# Nanobody mutants against a DUF1934 domain-containing protein

The binder covered a patch of β-strands and loops on the target, where greasy side chains sat beside a few charged ones and one loop tyrosine stood out as a hub. The target was a DUF1934 domain-containing protein from Eubacteriales, and the binder was a nanobody (VHH). Everything below, structures and outcomes alike, was computed; no binding was measured in the lab.

Target sequence: MHLKKKTKFYYQSVIVHEDDRISSHFEAEGSRETKNNSEIWTVESSEHGQMRFYLEKDEVHLYHDKSHLKLRRDQRIPVAYQTAYGILDLESELVQYAWDDQRLKLAYRLYDRKTLISKVYLTLVLR

Starting nanobody: DVQLVESGGGLVQPGGSLRLSCAASESSISFYDMAWYRQGPGEQRELVAVIFYFGRTNYADSVKGRFTISRDNAKNMVYLLMSNLRPEDTAVYYCNRDGKPPWGQGTQVTVSS

In silico complex, binder last:
Amino acid sequence: MHLKKKTKFYYQSVIVHEDDRISSHFEAEGSRETKNNSEIWTVESSEHGQMRFYLEKDEVHLYHDKSHLKLRRDQRIPVAYQTAYGILDLESELVQYAWDDQRLKLAYRLYDRKTLISKVYLTLVLR
Amino acid sequence: DVQLVESGGGLVQPGGSLRLSCAASESSISFYDMAWYRQGPGEQRELVAVIFYFGRTNYADSVKGRFTISRDNAKNMVYLLMSNLRPEDTAVYYCNRDGKPPWGQGTQVTVSS
């Protein structure tokens, strides 16, 4: 079954690195799509680009530009992290993950060779 | 927008050392990957060294073991320590944030006997 619905999103994120933090929030257009039991939320921002979230039972895949971030619940897994200066072999860990018809909440961590380098808290609210 | 000002270039003999500085203003570098590029006469700009926001570094093969990139987020500064310099290192060196404009004026390094 394939259902696609135009949707407005309110985006919030907090990125924490050591003692520093940065917050971002914006509204954006996009879509919500159910395809072969996969849930896909696409956020379209002229300012921040397109972000696509594949929401599975215990995994989330986040695509942004050419980058693909794989997040798996309660596991530290390898990811090929795209940067402006090349691809880095990092690890990700999904520590909080819940969604419903109203919102998505993610908390995940990134590691470089076992060192925690960032914590990310992300919320999407559907309008 | 960030403003980037490079300094510390000069004329040195082969085997010598220089320390380049990049002062950033108008925007913080704390959450950004930073890099040094260089451009020789008639050449395209090439990536020399990278320091990621979390401290990991990468280098072009031609400079590995001789150059060291570092950052001081509190001072909004990036550095390039160049050792055992060769004539081939002669170039204008540019600091960069996140692989995109703006570019500073650069600082000239000339290695000549």
């Amino acid at each position: 079954m394939h259902l696609k619905k135009k949707t407005k999103f309110y985006y919030q994120s907090v990125i924490v690195h050591e003692d520093d933090r940065i917050s971002s929030h914006f509204e954006a257009e996009g879509s919500r799509e159910t395809k072969n039991n996969s849930e896909i939320w696409t956020v379209e921002s002229s300012e921040h680009g397109q972000m696509r979230f594949y929401l599975e039972k215990d995994e989330v895949h986040l695509y942004h530009d050419k980058s693909h971030l794989k997040l798996r619940r309660d596991q530290r897994i390898p990811v090929a992290y795209q940067t402006a200066y090349g691809i880095l072999d990092l690890e990700s860990e999904l520590v909080q993950y819940a969604w419903d018809d109203q919102r998505l909440k993610l908390a995940y961590r990134l590691y470089d060779r076992k060192t925690l380098i960032s914590k990310v808290y992300l919320t999407l609210v559907l309008r | 927008d960030v403003q980037l000002v490079e300094s510390g270039g000069g004329l040195v003999q082969p085997g010598g050392s220089l320390r380049l500085s990049c002062a950033a203003s108008e925007s913080s570098i704390s959450f950004y990957d930073m890099a040094w590029y260089r451009q020789g006469p008639g050449e395209q700009r090439e990536l020399v060294a990278v320091i990621f926001y979390f401290g990991r570094t990468n280098y072009a093969d031609s400079v590995k073991g001789r150059f060291t990139i570092s950052r001081d987020n509190a001072k909004n500064m990036v550095y390039l320590l160049m050792s055992n310099l060769r004539p081939e290192d002669t170039a204008v060196y540019y600091c960069n944030r996140d692989g995109k404009p703006p570019w500073g004026q650069g600082t000239q390094v000339t290695v000549s006997s």

Residues are numbered in order along each chain shown, not by an antibody scheme. In the starting model, the target's Y85 was the hub. D33, A35 and V50 of the binder packed on it, as did framework residues Y37 and L47, while CDR3 hydrogen-bonded to it through N96, D98 and G99. CDR2 lay over the target's strands: F52 on T83 and L88, F54 on L88, D112 and I117. F31 in CDR1 reached I15, H17, D20, R21 and I22.

Each mutant was compared with the parent sequence, meaning the best design so far. A mutant predicted to be better became the next parent; otherwise the parent stayed.

## V50H and Y53L

Both mutations fell in CDR2. V50 packed on the target's Y85, and Y53 packed on H17 and hydrogen-bonded to S118. V50H put a polar ring in place of a small greasy side chain, while Y53L removed an aromatic ring and its hydroxyl.

As far as binding the target goes, V50H with Y53L was predicted to be strongly detrimental, and the parent sequence was kept. The model could not place the mutant reliably, so its contacts cannot be read. Y53L could no longer form the side-chain hydrogen bond to S118, which may have contributed, but the two mutations were not separated.

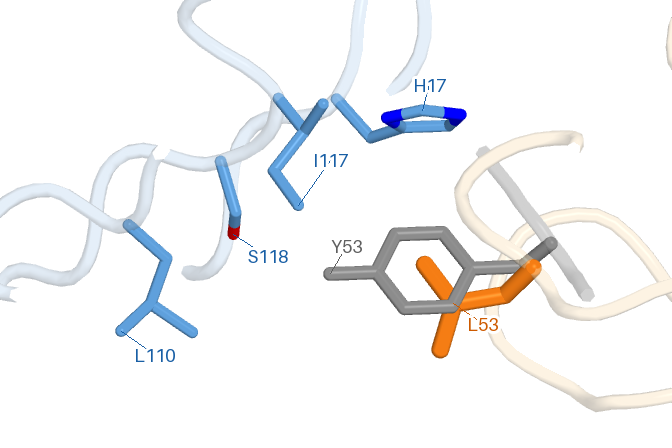
Close-up of Y53L, with the old side chain in gray, the new one in orange and target residues H17, L110, I117 and S118 in blue. Here and below, any dashes link polar atoms that lie close in one sampled model; the text goes by what most predictions agree on, which may be fewer bonds.

## G55Y, R56L and N58K

These three mutations sat together in CDR2. G55 had no steady contact with the target. R56 packed on L88 and formed a salt bridge with D112, but lay close to the like-charged R113. N58 only brushed L88.

The G55Y/R56L/N58K mutant was predicted to bind the target much better, and all three mutations were carried forward. In a shifted pose, Y55 packed on H17 and I22, L56 on L88, D112 and I117, and K58 on L88 while forming its own salt bridge with D112. F31 moved off D20, R21 and I22 and onto Y11 and S24, and S28 packed on E47. A plausible reading is that the greasy L56 suited its neighbors while K58 still answered the acid. The gain belongs to the trio, not to any one mutation.

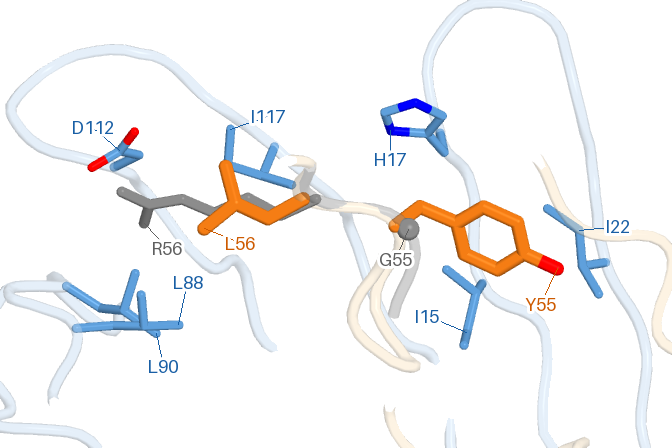
Close-up of R56L and G55Y, with the old binder laid onto the new pose and target residues I15, H17, I22, L88, L90, D112 and I117.

## S27Q and F52K

S27, in CDR1, only grazed the target's E47. F52, in CDR2, packed on T83 and L88. S27Q lengthened a polar side chain, and F52K exchanged an aromatic ring for a flexible, positively charged chain.

The S27Q/F52K pair was predicted to render the binder far less potent at binding the target, so the parent sequence stood. No trustworthy placement came out of the model, and the new contacts are unknown. A lysine charge is a poor match for a greasy neighbor like L88, which may be part of the reason, though S27Q was changed at the same time.

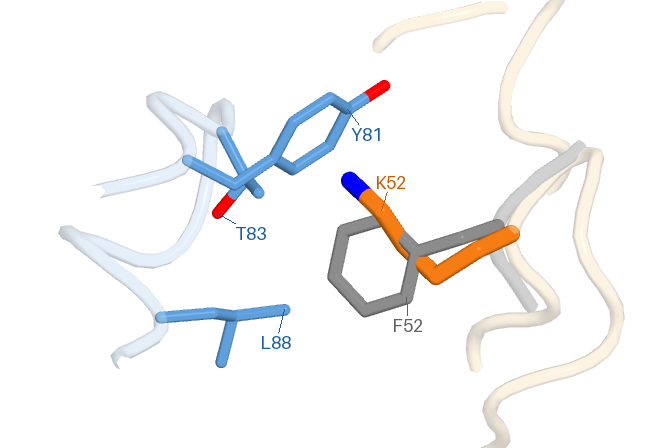
Close-up of F52K, with target residues Y81, T83 and L88.

## L56Y and D98R

L56 packed on the target's L88, D112 and I117. D98, in CDR3, hydrogen-bonded to Y85 through its backbone, with its acidic side chain close to the like-charged D65. L56Y added a ring and a hydroxyl; D98R reversed a charge.

Benchmarked against the parent sequence, the L56Y/D98R mutant ranked far lower for predicted binding and was dropped. Y56 kept all the packing of L56 and added a hydrogen bond to D112. R98, however, made only light contact with A84 and Y85. N96 and G99 lost their hydrogen bonds to Y85, although R97 gained one through its backbone. The weakened grip on Y85 may explain the drop, but the pair leaves the cause open.

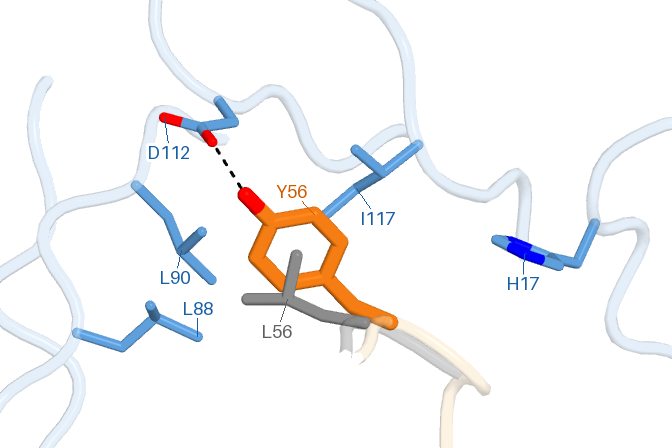
Close-up of L56Y, with target residues H17, L88, L90, D112 and I117.

## F31G and Y32F

In the parent sequence, F31 in CDR1 packed on Y11, S24, F26, H48 and M51, and its backbone hydrogen-bonded to H64. Next to it, Y32 packed on H48 and H64 and hydrogen-bonded to the backbone of H48. F31G deleted a whole side chain; Y32F removed only a hydroxyl.

The F31G/Y32F mutant had a predicted affinity matched to the parent sequence, which was retained. G31 had no steady contact, while F32 packed on E47 and H48. Elsewhere, S27 hydrogen-bonded to E47, F52 reached Y85 and Y53 packed on I15, but D33 and Y37 came off Y85. These gains may have offset the loss of F31's ring; the contacts do not settle it.

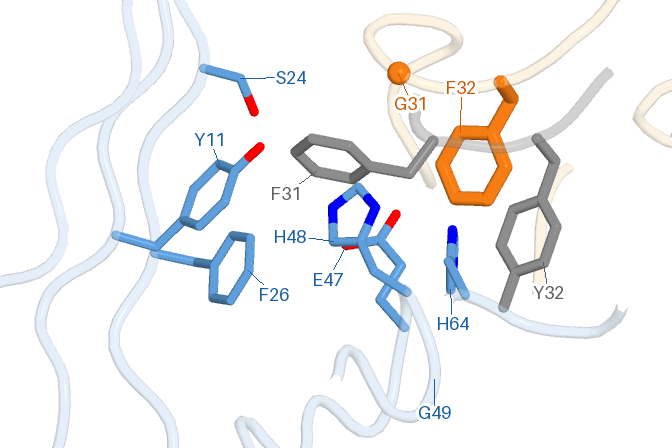
Close-up of F31G and Y32F, with target residues Y11, S24, F26, E47, H48, G49 and H64.

## S27N, M34A and F54G

S27 and M34, both in CDR1, made only slight contact, with E47 and Y85 respectively. F54 in CDR2 was far more buried in the target: it packed on Y81, L90 and L110, and its backbone hydrogen-bonded to S118. F54G removed that side chain entirely.

As far as binding the target goes, the S27N/M34A/F54G combination was predicted to be strongly detrimental, and the parent sequence remained. The model was too unsure of the mutant's position for contacts to be described. Glycine offers no side chain to fill the greasy space F54 had occupied, a likely contributor, though M34A also trimmed hydrophobic bulk.

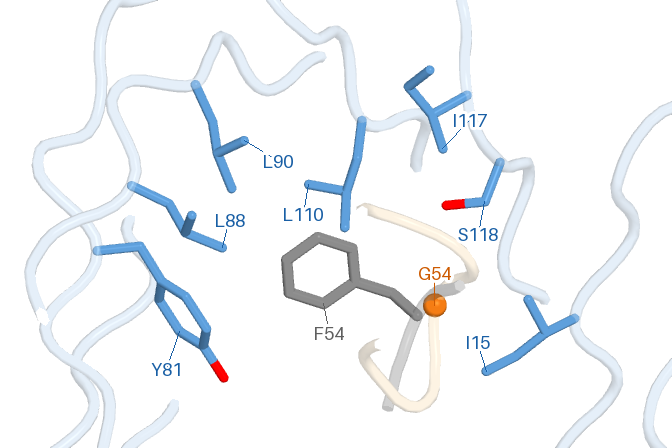
Close-up of F54G, with target residues I15, Y81, L88, L90, L110, I117 and S118.

## F54W and L56H

F54 again packed on Y81, L90 and L110, and L56 on L88, D112 and I117. F54W enlarged the aromatic group, and L56H replaced a greasy side chain with a polar ring.

The F54W/L56H mutant probably binds the target much worse, according to the prediction, and neither mutation was kept. W54 held every contact of F54 and added L88 and I117. H56 hydrogen-bonded to D112 and packed on I117 but lost L88. Histidine's polarity may have suited this greasy spot less well than leucine, but W54's own effect was not isolated.

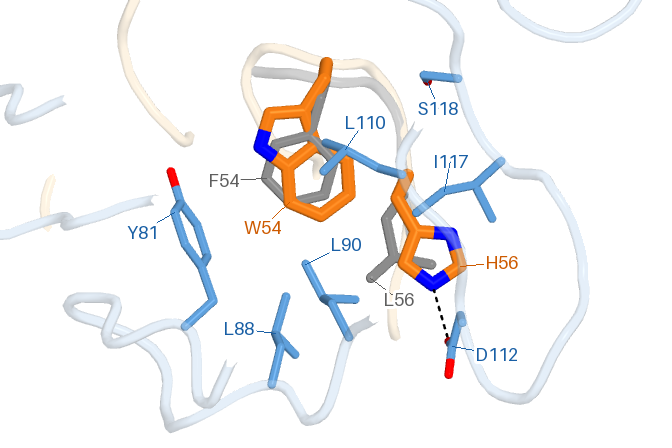
Close-up of F54W and L56H, with target residues Y81, L88, L90, L110, D112, I117 and S118.

## D33W and Y55L

D33 in CDR1 packed on the target's Y85, and Y55 in CDR2 packed on H17 and I22. D33W brought in a large, uncharged aromatic group; Y55L replaced an aromatic side chain with an aliphatic one.

This D33W/Y55L pair was predicted to render the binder far less potent at binding the target, leaving the parent sequence unchanged. Both new residues had contacts: W33 packed on A84 and Y85, and L55 on I15, H17 and I22. But the pose shifted, A35 and V50 came off Y85, and Y32 lost its hydrogen bond to H48. The bulk of W33 may have disturbed the fit around Y85.

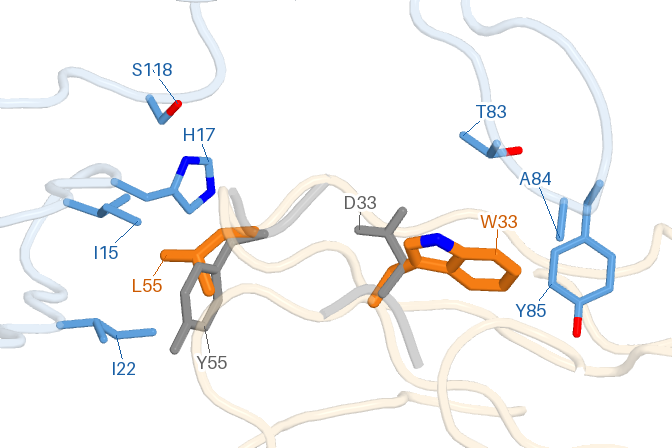
Close-up of Y55L and D33W, with target residues I15, H17, I22, T83, A84, Y85 and S118.

## S28E and G99L

S28 in CDR1 packed on the target's E47. G99 in CDR3 hydrogen-bonded to Y85 through its backbone. S28E introduced an acid near another acid, and G99L added a greasy side chain where there had been none.

Benchmarked against the parent sequence, the S28E/G99L mutant ranked far lower for predicted binding and was set aside. E28 had no steady contact. L99 packed on A84 and Y85 but lost the backbone hydrogen bond, and F31 lost both its packing on M51 and its bond to H64. Leucine's added size may have cost G99 its close approach to Y85, though the pair does not prove it.

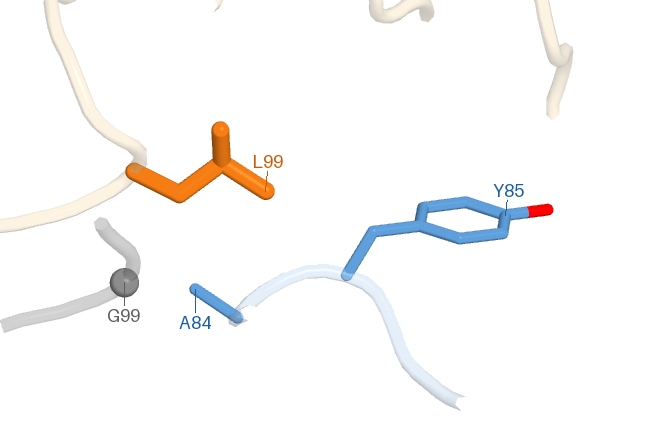
Close-up of G99L, with target residues A84 and Y85.

## F31W and L56Y

F31 packed on Y11, S24, F26, H48 and M51, with a backbone hydrogen bond to H64; L56 packed on L88, D112 and I117. F31W enlarged the ring, while L56Y returned in a new pairing.

The F31W/L56Y mutant's predicted affinity decreased strongly relative to the parent sequence, which was kept. W31 packed on Y11, M51 and L122, hydrogen-bonded to Y11 and kept its bond to H64, but left S24, F26 and H48. Y56 kept its packing and bonded to D112. K100 gained a salt bridge with D65, whereas K58 lost the one with D112. That lost charge pair may have hurt, but the contacts do not fully explain so large a drop.

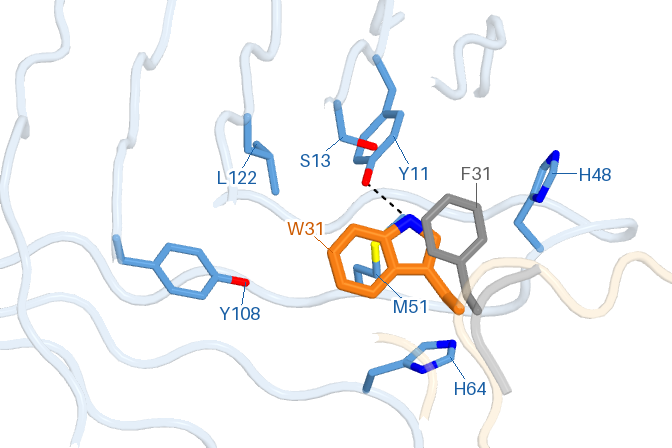
Close-up of F31W, with target residues Y11, S13, H48, M51, H64, Y108 and L122.

## F31P, Y32L and V50A

F31 and Y32 held the CDR1 contacts already described, from Y11 to H64, and V50 packed on Y85. F31P and Y32L removed two neighboring aromatic rings, and V50A trimmed a small greasy side chain.

As far as binding the target goes, F31P/Y32L/V50A was predicted to be detrimental, and the parent sequence stayed in place. In a shifted pose, neither P31 nor L32 had steady contact, though A50 still packed on Y85. S28 came off E47 and D33 off Y85. Losing both aromatic contacts may have been too much; the level F31G/Y32F mutant had at least kept an aromatic ring against H48.

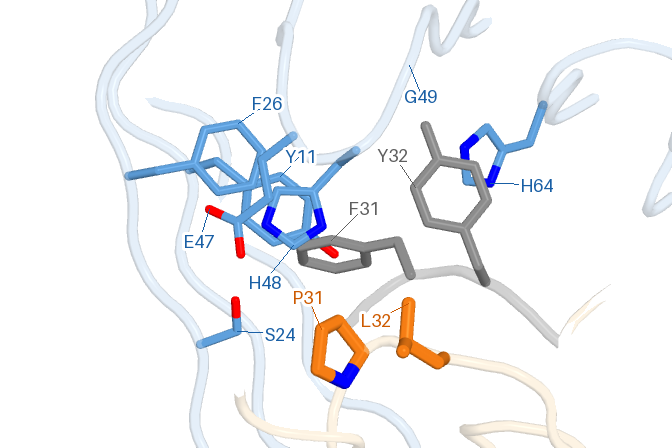
Close-up of F31P and Y32L, with target residues Y11, S24, F26, E47, H48, G49 and H64.

## Y32R, F52P and R97Y

Y32 packed on H48 and H64 and hydrogen-bonded to the backbone of H48. F52 packed on T83 and L88, while R97 in CDR3 only skimmed Y85. Y32R added a positive charge, F52P gave up an aromatic ring, and R97Y did the reverse, trading charge for a ring.

The Y32R/F52P/R97Y mutant probably binds the target worse, by the prediction, and was not carried forward. R32 formed a salt bridge with D65 and hydrogen bonds to the backbone of E47 and H48, but lost H64. P52 kept T83 and lost L88; Y97 still only skimmed Y85. The smaller, non-aromatic P52 may have filled its site poorly, outweighing R32's new polar contacts.

## S28N, R97W and K100T

S28 packed on E47, R97 touched Y85 lightly, and K100, also in CDR3, came just within reach of D65. S28N was a modest polar change, but R97W and K100T each removed a positive charge.

The S28N/R97W/K100T trio was predicted to render the binder far less potent at binding the target, and the parent sequence was retained. N28 packed on E47 and H48, W97 gained nothing of note, and T100 had no steady contact. F31 lost its backbone bond to H64. Losing K100's charge near the acidic D65 may have mattered, but these small contact changes do not account for the size of the drop.

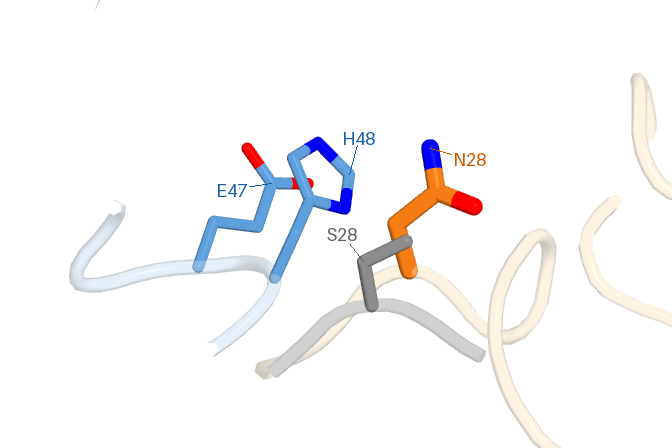
Close-up of S28N, with target residues E47 and H48.

## D33Q, Y53S and Y55W

D33 packed on Y85 and Y55 on H17 and I22, while Y53 lay only lightly against I15, Y81 and Y108. D33Q neutralized an acid, Y53S cut an aromatic residue down to a small polar one, and Y55W enlarged a ring.

Benchmarked against the parent sequence, the D33Q/Y53S/Y55W mutant ranked far lower for predicted binding, and all three mutations were discarded. Its position in the model was too uncertain to interpret. Serine offers little surface to the greasy and aromatic residues near Y53, one possible factor among three.

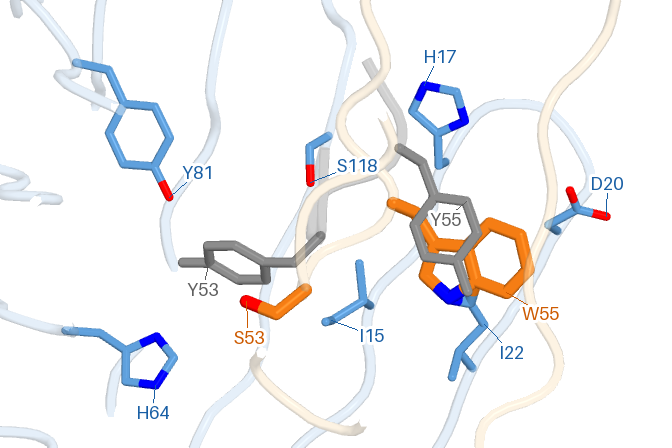
Close-up of Y55W and Y53S, with target residues I15, H17, D20, I22, H64, Y81 and S118.

## S30T and F52Y

S30 in CDR1 barely met H48, and F52 packed on T83 and L88. S30T added a methyl group; F52Y kept the ring and added a hydroxyl.

The S30T/F52Y mutant's predicted affinity increased relative to the parent sequence, so both mutations were carried forward. Y52 packed on the same T83 and L88, T30 lightly touched S24, and Y53 settled onto I15. Tyrosine preserved the aromatic packing, but the contacts show no clear source for the gain.

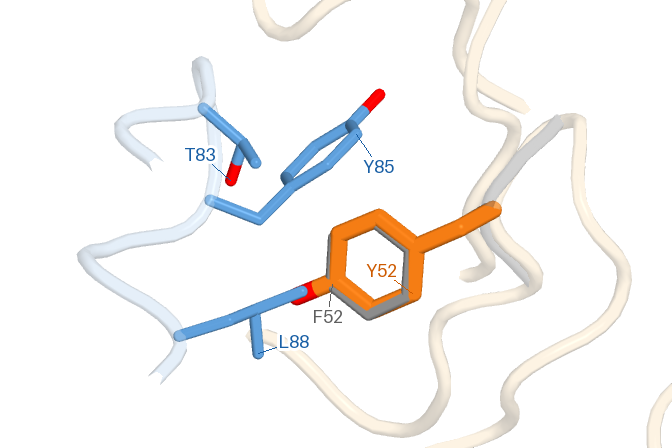
Close-up of F52Y, with target residues T83, Y85 and L88.

## S28D and D33E

S28 packed on E47 and D33 on Y85. S28D placed an acid near the target's own acid, and D33E lengthened an existing acidic side chain.

As far as binding the target goes, S28D with D33E was predicted to be neutral, and the parent sequence was kept. D28 packed on E47 and H48 despite the like charge of E47. E33 hydrogen-bonded to Y81 and packed on Y81, T83 and Y85. The new hydrogen bond may have offset the repulsion at position 28.

## Y53W and F54L

Y53 now packed on I15. F54 packed on Y81, L90, L110 and I117, with its backbone bonded to S118. Y53W enlarged one aromatic residue, and F54L replaced the next with a smaller aliphatic one.

The Y53W/F54L mutant probably binds the target much worse, according to the prediction, and the parent sequence stood. W53 still packed on I15. L54 kept L110 and the S118 bond but lost Y81, L90 and I117, and K58 lost its salt bridge with D112. Leucine may have been too small to fill the space left by phenylalanine.

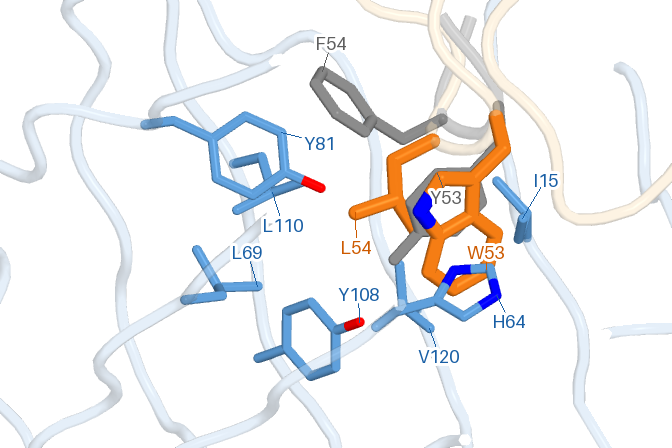
Close-up of F54L and Y53W, with target residues I15, H64, L69, Y81, Y108, L110 and V120.

## Y32F and Y53W

Y32 packed on H48 and H64 and hydrogen-bonded to the backbone of H48; Y53 packed on I15. Y32F removed a hydroxyl, and Y53W was tried again, this time with F54 intact.

The Y32F/Y53W pair was predicted to render the binder more potent at binding the target, and both mutations were carried forward. F32 kept its packing but gave up the hydrogen bond. W53 packed on I15, L110 and V120 and hydrogen-bonded to Y81, while K100 gained a salt bridge with D65. Tryptophan's larger aromatic surface probably helped, though Y32F came with it.

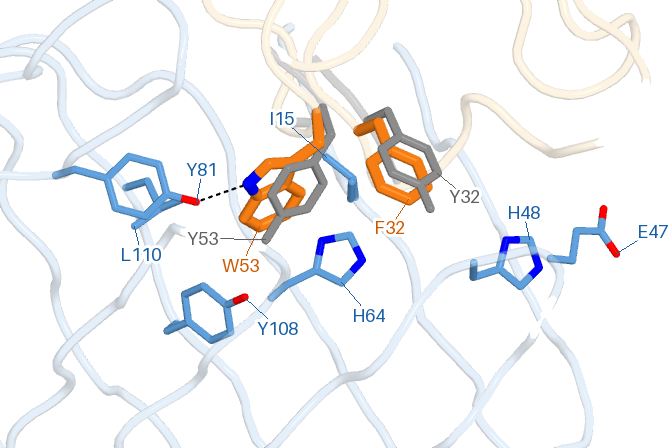
Close-up of Y53W and Y32F, with target residues I15, E47, H48, H64, Y81, Y108 and L110.

## S28G, F31L and F32L

S28 packed on E47, F31 on Y11, S24, F26, H48 and M51, and F32 on H48 and H64. S28G removed a small side chain, while F31L and F32L turned two aromatic residues into aliphatic ones.

Benchmarked against the parent sequence, the S28G/F31L/F32L mutant ranked lower for predicted binding, and the parent sequence stayed. G28 hydrogen-bonded to E47 through its backbone. L31 kept F26, H48 and M51 but lost Y11, S24 and the bond to H64, and L32 had no steady contact. The loss of aromatic surface is a likely reason, with S28G's share unknown.

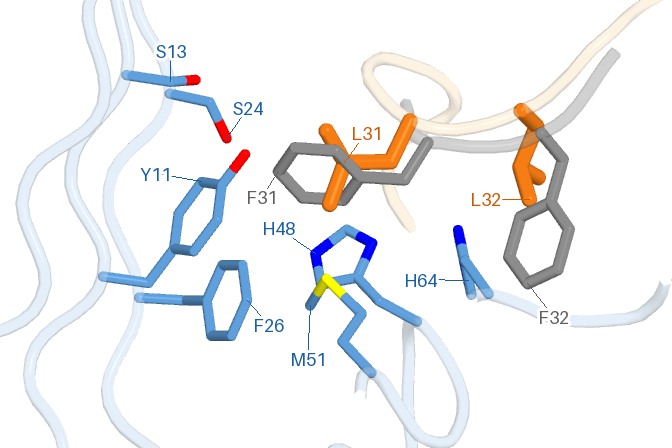
Close-up of F31L and F32L, with target residues Y11, S13, S24, F26, H48, M51 and H64.

## The best design

The best design overall was the Y32F/Y53W mutant, which also carried S30T, F52Y, G55Y, R56L and N58K. It was predicted to bind far better than the starting nanobody, with a confident modelled interface.

Final nanobody: DVQLVESGGGLVQPGGSLRLSCAASESSITFFDMAWYRQGPGEQRELVAVIYWFYLTKYADSVKGRFTISRDNAKNMVYLLMSNLRPEDTAVYYCNRDGKPPWGQGTQVTVSS

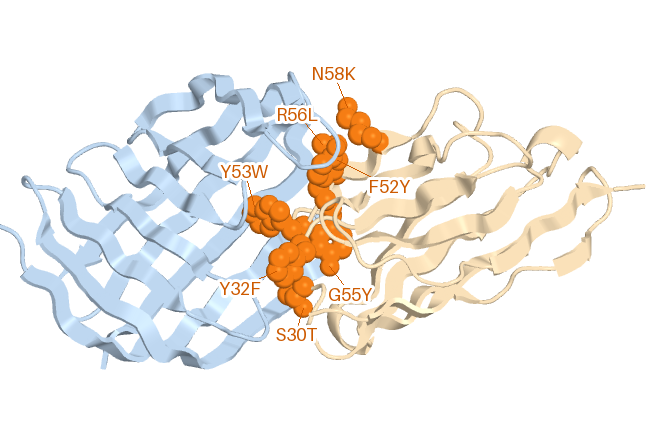
The whole final complex, with the target in pale blue, the binder in pale orange and the side chains that differ from the start as orange spheres.

## What this target wants from a binder

The predictions favored a CDR2 rich in aromatic and greasy side chains. At position 52 they favored an aromatic residue against T83 and L88: tyrosine appeared in a gain, lysine and proline only in losses. Position 53 suited tryptophan, provided F54 stayed. F54 itself looked hard to replace, since glycine, tryptophan and leucine all appeared in much weaker mutants, though always with other changes. Y55 and L56 arrived together in the largest gain, and every later substitution at either position came in a losing combination. K58 supplied the positive charge for D112, leaving position 56 free to be greasy.

In CDR1, position 32 favored an aromatic residue, with phenylalanine at least as acceptable as tyrosine. F31 made broad contact, but glycine there held level alongside Y32F, so its ring seemed useful rather than essential. An acid at position 33 looked safe, whether aspartate or glutamate, while tryptophan and glutamine came only with large losses. Position 28 gave no clear preference.

Y85 is best met by small, greasy V50 and by the backbone of CDR3. The predictions gave reason to be wary of a polar ring at position 50, a side chain at G99, and a charge reversal at D98. Keeping K100 near D65 also seemed sensible, though its loss was never tested alone. More broadly, added contacts did not guarantee a better prediction: several mutants gained hydrogen bonds or salt bridges and still ranked lower. What the predictions rewarded was aromatic and greasy packing over the strands, a positive charge for D112, and an undisturbed grip on Y85.